# Nanobody variants against a Bacteroidota DNA topoisomerase IV

Target, DNA topoisomerase IV from Bacteroidota (possibly a single domain): MRFFYLLLLLTLLSCYSTTRNCKDFKTGEFYSEVIIGDVLYKSTFSRSKNLQVEIYNKKTDSSQLRWINDCEVVFKTINPKNMAEQKDIHLKILTTTDSSYTYEYSYVGEIKKQKGIAYRVK

Starting nanobody: QLQLVESGGGLVQAGGSLRLSCTASGSAVLMGWFRQGPGKEREFVAYIDLDDGSIYYADSVKGRFTISRDNAKNTLYLQMNSLKSEDTAVYYCAAVERRAPLLFDVWGKGTRVTVSS

Predicted starting complex, target first:
């Protein structure tokens, strides 16, 4: 019985120890993975206080960042090239580890979200 | 706004072939095909990266289906050979208009493919 209660306590501590620490991911160097169908799409990005520079398939895109709170940020494309890039992106960090986070994103105001995971490079 | 129009669906016997077309009204970063079978979730079939020409297939269709494009007509094709009853689905053309981040934000209305035994 004491071992069973200790097991139950460990599971509760694990739930509480899964702390979302979004502040750790506001700056740094990262790569991200987005699954479309069965295929992983990889990009790399650098993030500073109010700027993200992302490289996908040898092409660079820059966005101005506005953090709404520690875990939610709005992307505004710098020098948008088409109508889709004129729309802002809302991104919400969902879970964090010491070196990675999961997230969801969409155009601002849309209900349907797309999901991804990002990993710190250093 | 980018629009996608599929065509080419129909009834075909098992072992047969069919070619789907998807015409785009503008440019995209990625274009591809998804399908939804009866009582199933929508699943990936194939896509092409329009920047570098890389092509990807779901394992279930690899070797039987071929994706191709005609840039002059702004049209994506899906050649489906050796069709099986399991390929019965509504086939959707889909596109990504922006890279950072990648967002599939344009979908066609779909074209129905029925494979009879």
């Amino acid at each position: 019985m004491r071992f069973f209660y200790l097991l139950l306590l460990l599971t509760l501590l694990s739930c509480y120890s899964t702390t979302r620490n979004c502040k750790d991911f506001k700056t740094g160097e990262f790569y991200s993975e987005v699954i479309i169908g069965d295929v992983l799409y990889k990009s790399t990005f650098s993030r500073s206080k109010n700027l993200q520079v992302e490289i996908y398939n040898k092409k660079t895109d820059s966005s101005q960042l506005r953090w709404i709170n520690d875990c939610e940020v709005v992307f505004k494309t710098i020098n948008p090239k088409n109508m889709a890039e004129q729309k802002d992106i809302h991104l919400k960090i969902l879970t964090t580890t010491d070196s990675s986070y999961t997230y969801e994103y969409s155009y601002v105001g849309e209900i349907k979200k797309q999901k991804g995971i990002a990993y710190r490079v250093k | 706004q980018l629009q996608l129009v599929e065509s080419g669906g129909g009834l075909v016997q098992a072992g047969g072939s069919l070619r789907l077309s998807c015409t785009a009204s503008g440019s995209a970063v990625l274009m591809g095909w998804f399908r939804q079978g009866p009582g199933k979730e929508r699943e990936f079939v194939a896509y092409i990266d329009l920047d570098d020409g890389s092509i990807y297939y779901a394992d279930s269709v690899k070797g039987r289906f071929t994706i191709s494009r005609d840039n002059a007509k702004n049209t994506l094709y899906l050649q489906m050979n050796s069709l099986k009853s399991e390929d019965t689905a509504v086939y959707y053309c889909a596109a990504v208009e922006r890279r950072a981040p990648l967002l599939f934000d344009v979908w066609g209305k779909g074209t129905r493919v029925t494979v009879s035994s």

The site comprised a sheet of target strands carrying I36, Y41, Y56, F75, I89, Y105 and Y107, along with helical A84 and E85 and loop residue K87. The nanobody met it largely through CDR3 residues 97–105, with further contacts around CDR2. Numbering is sequential along each chain and follows no antibody scheme, and all mutations are in the binder. Every structure and binding effect described here was predicted, and none was measured.

1. D51→S replaced a CDR2 aspartate that formed a salt bridge with target K59. The mutation was predicted to be beneficial and became the running best. Serine had no stable target contact; binder R98 added contact with target A84, while binder L30, A100 and L102 lost some of theirs. The salt bridge appeared dispensable, but the contacts did not explain the gain.

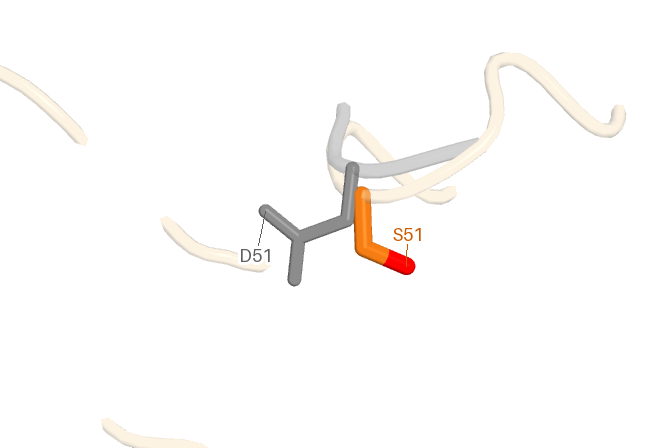
D51→S, with the old side chain in gray and the new in orange; target residues, blue in other close-ups, are too distant to appear. Here and below, any dashes link polar atoms that lie close in one sampled model; the text counts only contacts that most of the models share.

2. R99→W changed a CDR3 arginine that rested against target Y56. The variant was superior by the score and was carried forward. Tryptophan touched both target Y41 and Y56, although binder R98 lost its hydrogen bond to the target A84 backbone. An aromatic ring probably suited these tyrosines better, and removing a positive charge that initially lay near target K59 and K81 may have helped.

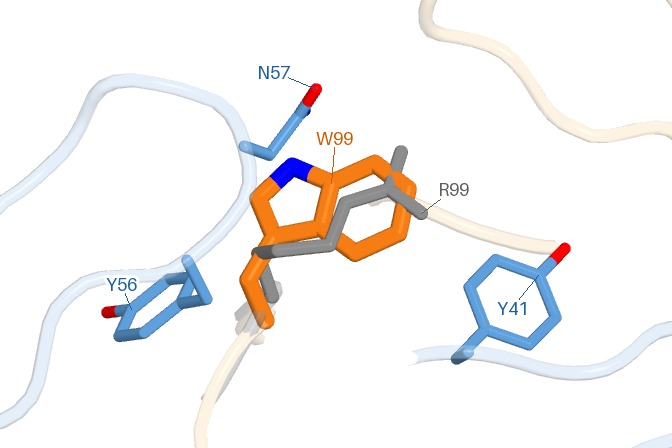
R99→W beside target Y41, Y56 and N57.

3. E97→W removed a CDR3 glutamate that touched target A84 and formed a salt bridge with target K87. It was predicted to be strongly deleterious. The binder could no longer be placed reliably, so lost charge pairing and excess bulk were only possible explanations.

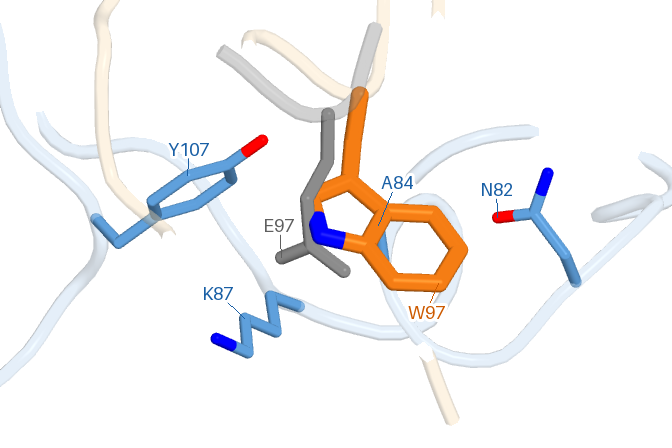
E97→W with target N82, A84, K87 and Y107.

4. Y47→I altered the strand leading into CDR2, where tyrosine lay against target I36 and hydrogen-bonded to its backbone and to target Y41. By the score, this was inferior to the running best. Isoleucine still touched I36 but made neither bond, and binder L30 regained contact with target Y41. Its short, β-branched shape may have compensated poorly for the missing tyrosine.

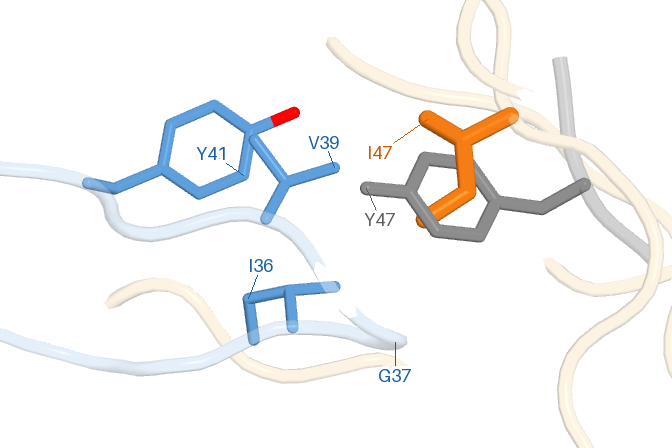
Y47→I near target I36, G37, V39 and Y41.

5. P101→D put an acid in the middle of CDR3, where proline contacted target I89, Y105 and Y107. The predicted effect was strongly deleterious. No dependable binding arrangement emerged. A charge would plausibly be costly against this largely nonpolar patch, and the loop also lost proline's backbone constraint.

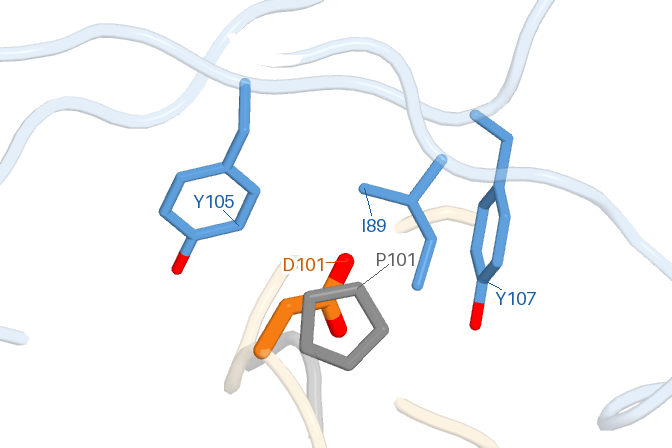
P101→D overlaid on the earlier pose, with target I89, Y105 and Y107.

6. Y47→L again replaced the tyrosine that hydrogen-bonded to target Y41 and the I36 backbone. This mutation was predicted to be neutral, and the running best kept tyrosine. Leucine leaned on target V39, while binder L30, F44 and A100 picked up target Y41, D38 and D61, respectively. These contacts may have offset the missing hydrogen bonds, suggesting that a suitably shaped hydrophobic residue could substitute.

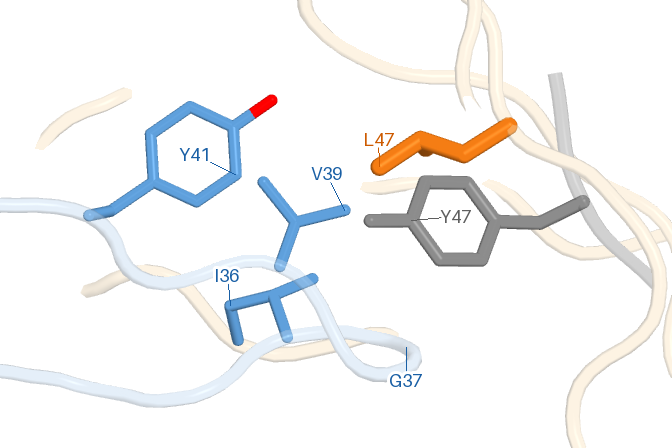
Y47→L near target I36, G37, V39 and Y41.

7. L103→N introduced a polar group where a CDR3 leucine lay against target S106, Y107 and Q114. The variant was far inferior by the score. Asparagine hydrogen-bonded to Q114, but the backbone bond from binder L102 to target Y105 disappeared, as did the salt bridge from binder E97 to target K87. Leucine's nonpolar bulk probably helped seat the surrounding loop.

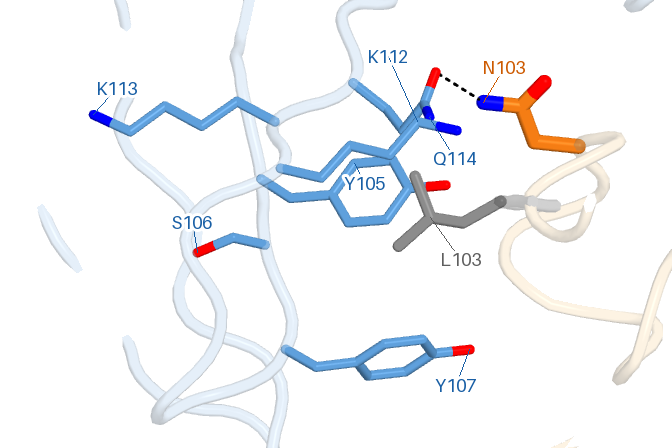
L103→N with target Y105, S106, Y107 and Q114 among its neighbors.

8. D105→E lengthened an acidic side chain near the end of CDR3 that paired with target K87 and touched target Y107. Predicted to be strongly beneficial, it joined S51 and W99 in the running best. The pose shifted, and E105 made a backbone hydrogen bond to target Q114. Binder E97 gained a hydrogen bond to target Y107, binder R98 recovered its bond to target A84, and binder W99 reached target I36. Binder P101 and L102 now lay against target F75. The gain likely came from this reseating of the loop more than from any direct contact of the new carboxylate.

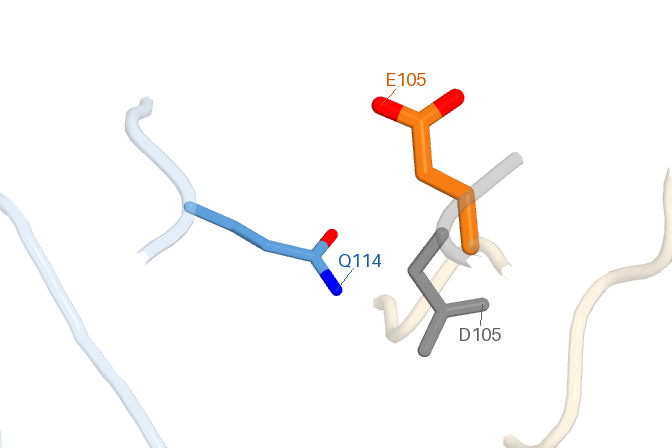
D105→E beside target Q114, with the earlier binder superimposed.

9. P101→G removed the proline ring, which now sat against target F75 and I89. The result was far inferior to the new running best by the score. Glycine made a backbone hydrogen bond to target E54, but binder A100 left target Y56 and binder L102 left target F75. Added flexibility and lost nonpolar contact probably unsettled the loop.

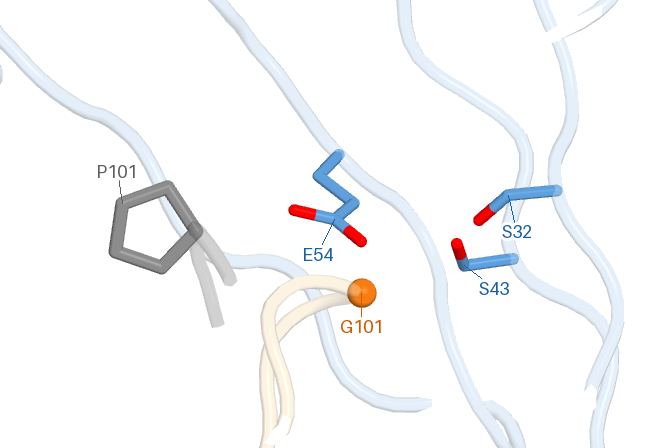
P101→G with target S32, S43 and E54.

10. P101→L exchanged the same proline, in contact with target F75 and I89, for a larger hydrophobic residue. It was predicted to be strongly deleterious. Leucine only grazed target Y105, and binder R98 and W99 lost packing against target A84 and I36, respectively. Hydrophobicity alone seemed unable to replace proline's compact ring.

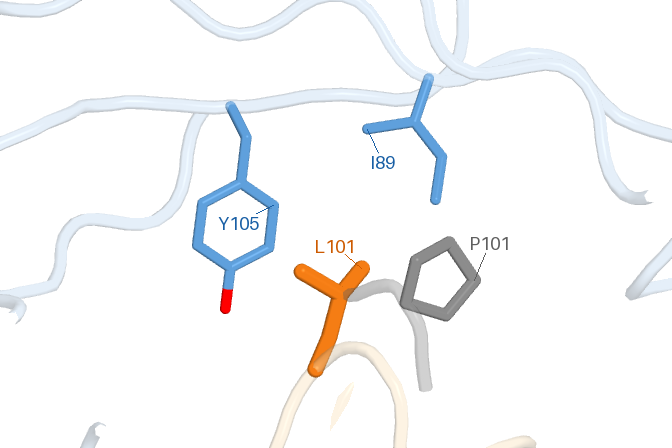
P101→L beside target I89 and Y105.

11. F104→L reduced a CDR3 side chain that spanned target I89, Y105, S106 and Y107. By the score, the variant was greatly inferior. Leucine made only glancing contact with target Y105 and Q114, and the pose moved. Binder Y47 and D49 lost hydrogen bonds and binder E97 its salt bridge, suggesting that the phenyl ring anchored the wider interface.

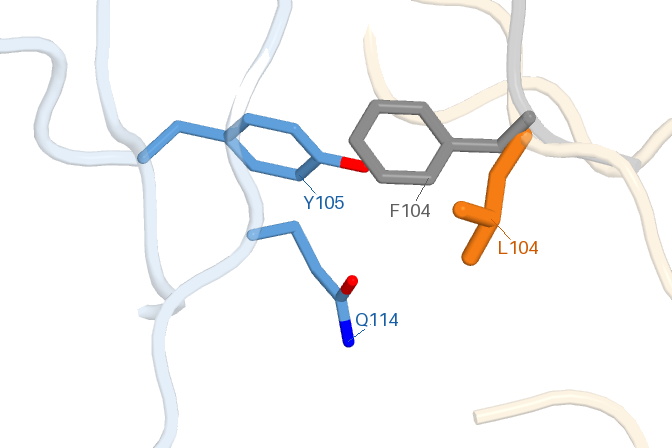
F104→L with target Y105 and Q114.

12. F104→W enlarged the aromatic ring lying across target I89 and Y105–Y107. The mutation was predicted to be deleterious. Tryptophan kept most of those contacts and reached target Q114, but lost I89. Aromatic character probably explained why it cost less than leucine, while phenylalanine appeared the closer fit.

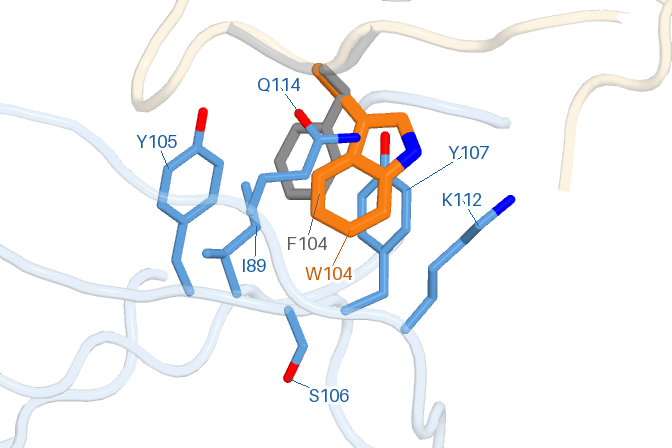
F104→W among target I89, Y105, S106, Y107, K112 and Q114.

13. R98→H replaced a CDR3 arginine that hydrogen-bonded to target T77 and the A84 backbone and ran alongside target E85 and Y107. A strongly deleterious effect was predicted. The modelled complex was too uncertain to interpret. Histidine presumably lacked the reach and hydrogen-bond donors to bridge the target's strand and helix.

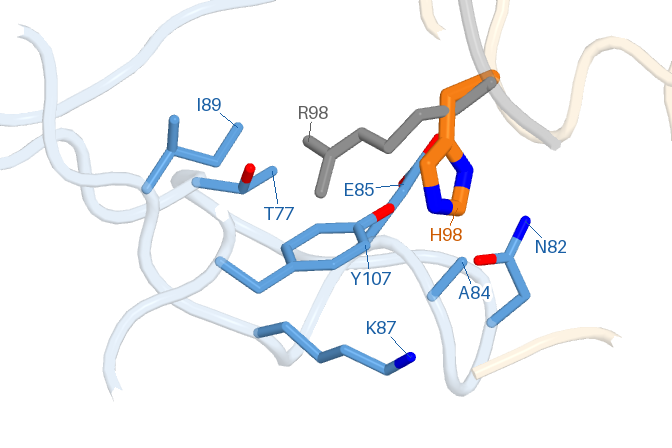
R98→H overlaid on the earlier pose, near target T77, A84, E85 and Y107.

14. Y47→E placed a charge where tyrosine both touched and hydrogen-bonded to target I36 and Y41. This variant was far inferior by the score. Glutamate kept a bond to Y41 but none of the ring's packing. Binder F34 gained contacts, whereas binder F44, D49 and Y56 lost theirs with target G37, Y41 and V39, respectively. A carboxylate seemed poorly suited to this mostly nonpolar stretch.

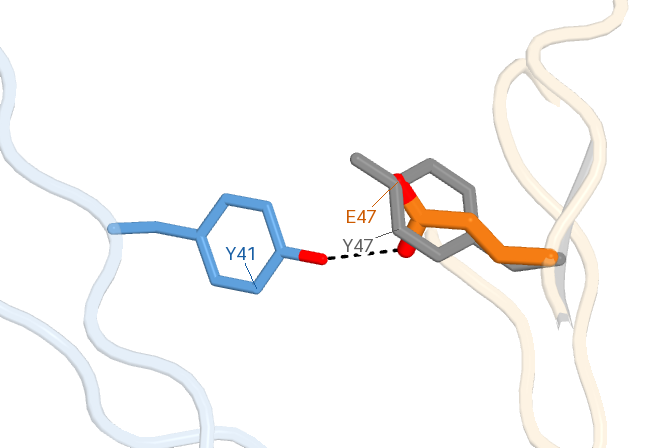
Y47→E beside target Y41.

15. E105→P changed the CDR3 residue whose backbone hydrogen-bonded to target Q114. It was predicted to be highly deleterious. Proline touched Q114 without making that bond, and binder E97 lost its salt bridge to target K87. Proline's missing amide hydrogen or its restricted backbone could have disturbed the loop's seating.

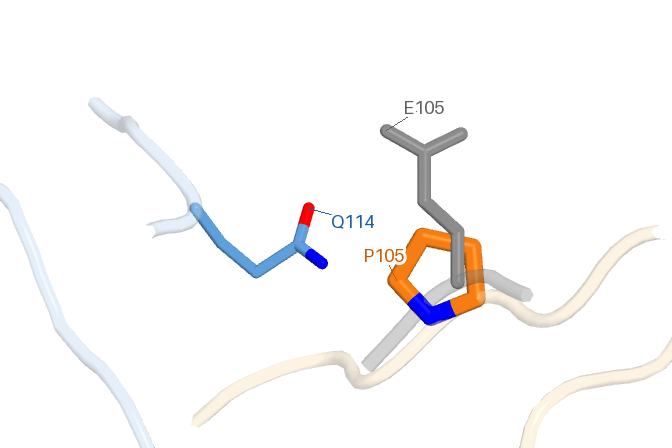
E105→P next to target Q114.

16. P101→Y put a large aromatic residue where proline met target F75 and I89. The score placed it as far inferior to the running best. Tyrosine contacted target S32, F45, F75, L91 and Y103, with hydrogen bonds to target R47 and E54. However, binder R98 lost its hold on target A84, and binder Y47 its bond to target I36. Accommodating the ring apparently cost more elsewhere than it gained locally.

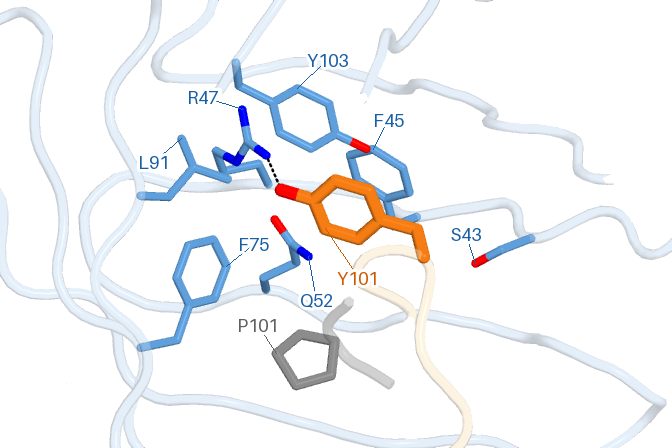
P101→Y among target residues including F45, R47, F75, L91 and Y103.

17. L102→F enlarged a CDR3 leucine nestled among target F75, L91, Y103 and Y105. The predicted effect was deleterious. Phenylalanine retained those neighbors and added target I89, while binder R98 lost its packing against target A84. The ring may have crowded a pocket that leucine already filled, though the contacts offered little explanation.

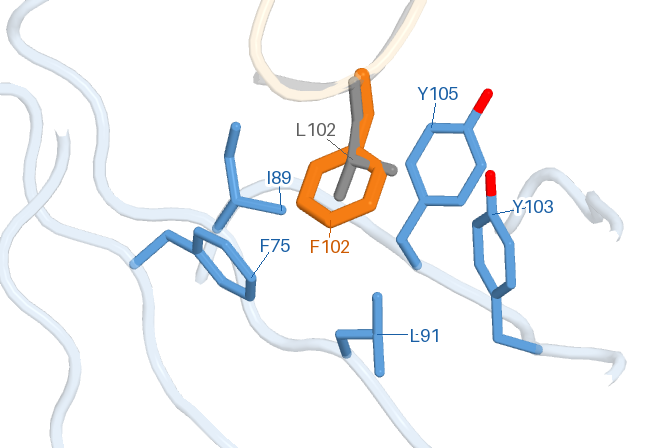
L102→F with target F75, I89, L91, Y103 and Y105.

18. P101→I substituted a β-branched residue for the proline against target F75 and I89. It was predicted to be strongly deleterious. Isoleucine instead met target S32, F45 and E54, with a backbone hydrogen bond to E54; binder R98 lost target A84, and binder W99 lost target I36. As with the other replacements here, proline's shape and backbone constraint were the likely missing features.

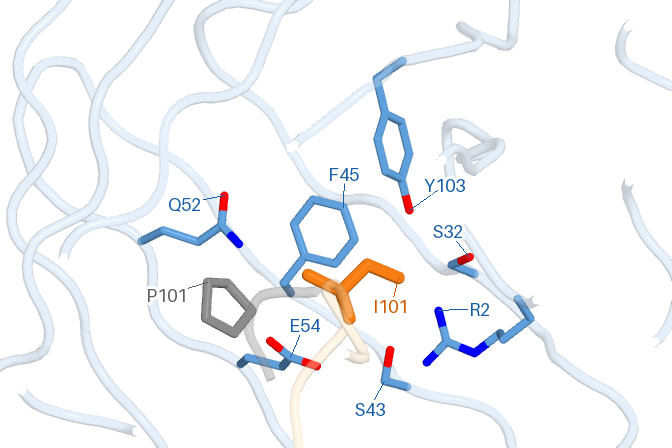
P101→I near target residues including S32, F45, Q52 and E54.

The best design overall was variant 8, which combined D51→S, R99→W and D105→E. It was far superior to the start by the score, and its interface was predicted with confidence.

Final nanobody: QLQLVESGGGLVQAGGSLRLSCTASGSAVLMGWFRQGPGKEREFVAYIDLSDGSIYYADSVKGRFTISRDNAKNTLYLQMNSLKSEDTAVYYCAAVERWAPLLFEVWGKGTRVTVSS

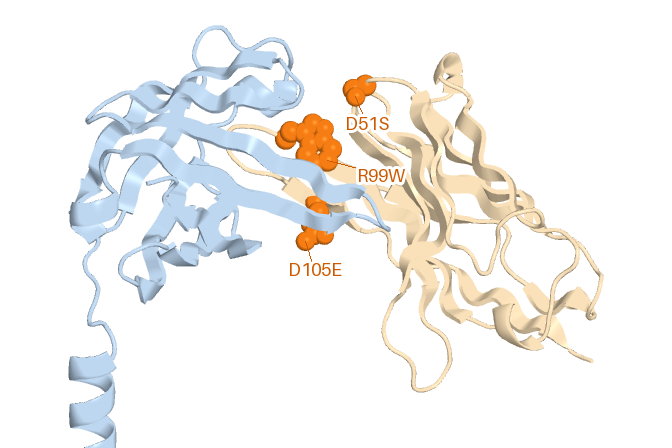
The final complex, with the target in pale blue, the binder in pale orange and the side chains of binder S51, W99 and E105 as orange spheres.

The predictions favored a binder whose CDR3 fitted closely against the target's aromatic and aliphatic strand residues. Its core was proline at 101 against target F75 and I89, leucine at 102 beside target L91 and Y103, and phenylalanine at 104 across target I89 and Y105–Y107. Tryptophan at 99 suited target Y41 and Y56, and leucine was preferred to asparagine at 103, a comparison made before the pose shifted.

Around that core, the predictions favored glutamate at 97 for target K87, arginine at 98 for target T77 and A84, and glutamate at 105 with its backbone bonded to target Q114. Binder position 47 suited tyrosine, with leucine comparable in the earlier pose, while position 51 needed no salt bridge. The changes to avoid were replacing P101, adding charge at 47, enlarging L102, resizing F104, putting aromatic rings at 97 or 98, and placing proline at 105. Extra local contacts did not improve predicted binding when they came at the expense of the loop's overall fit.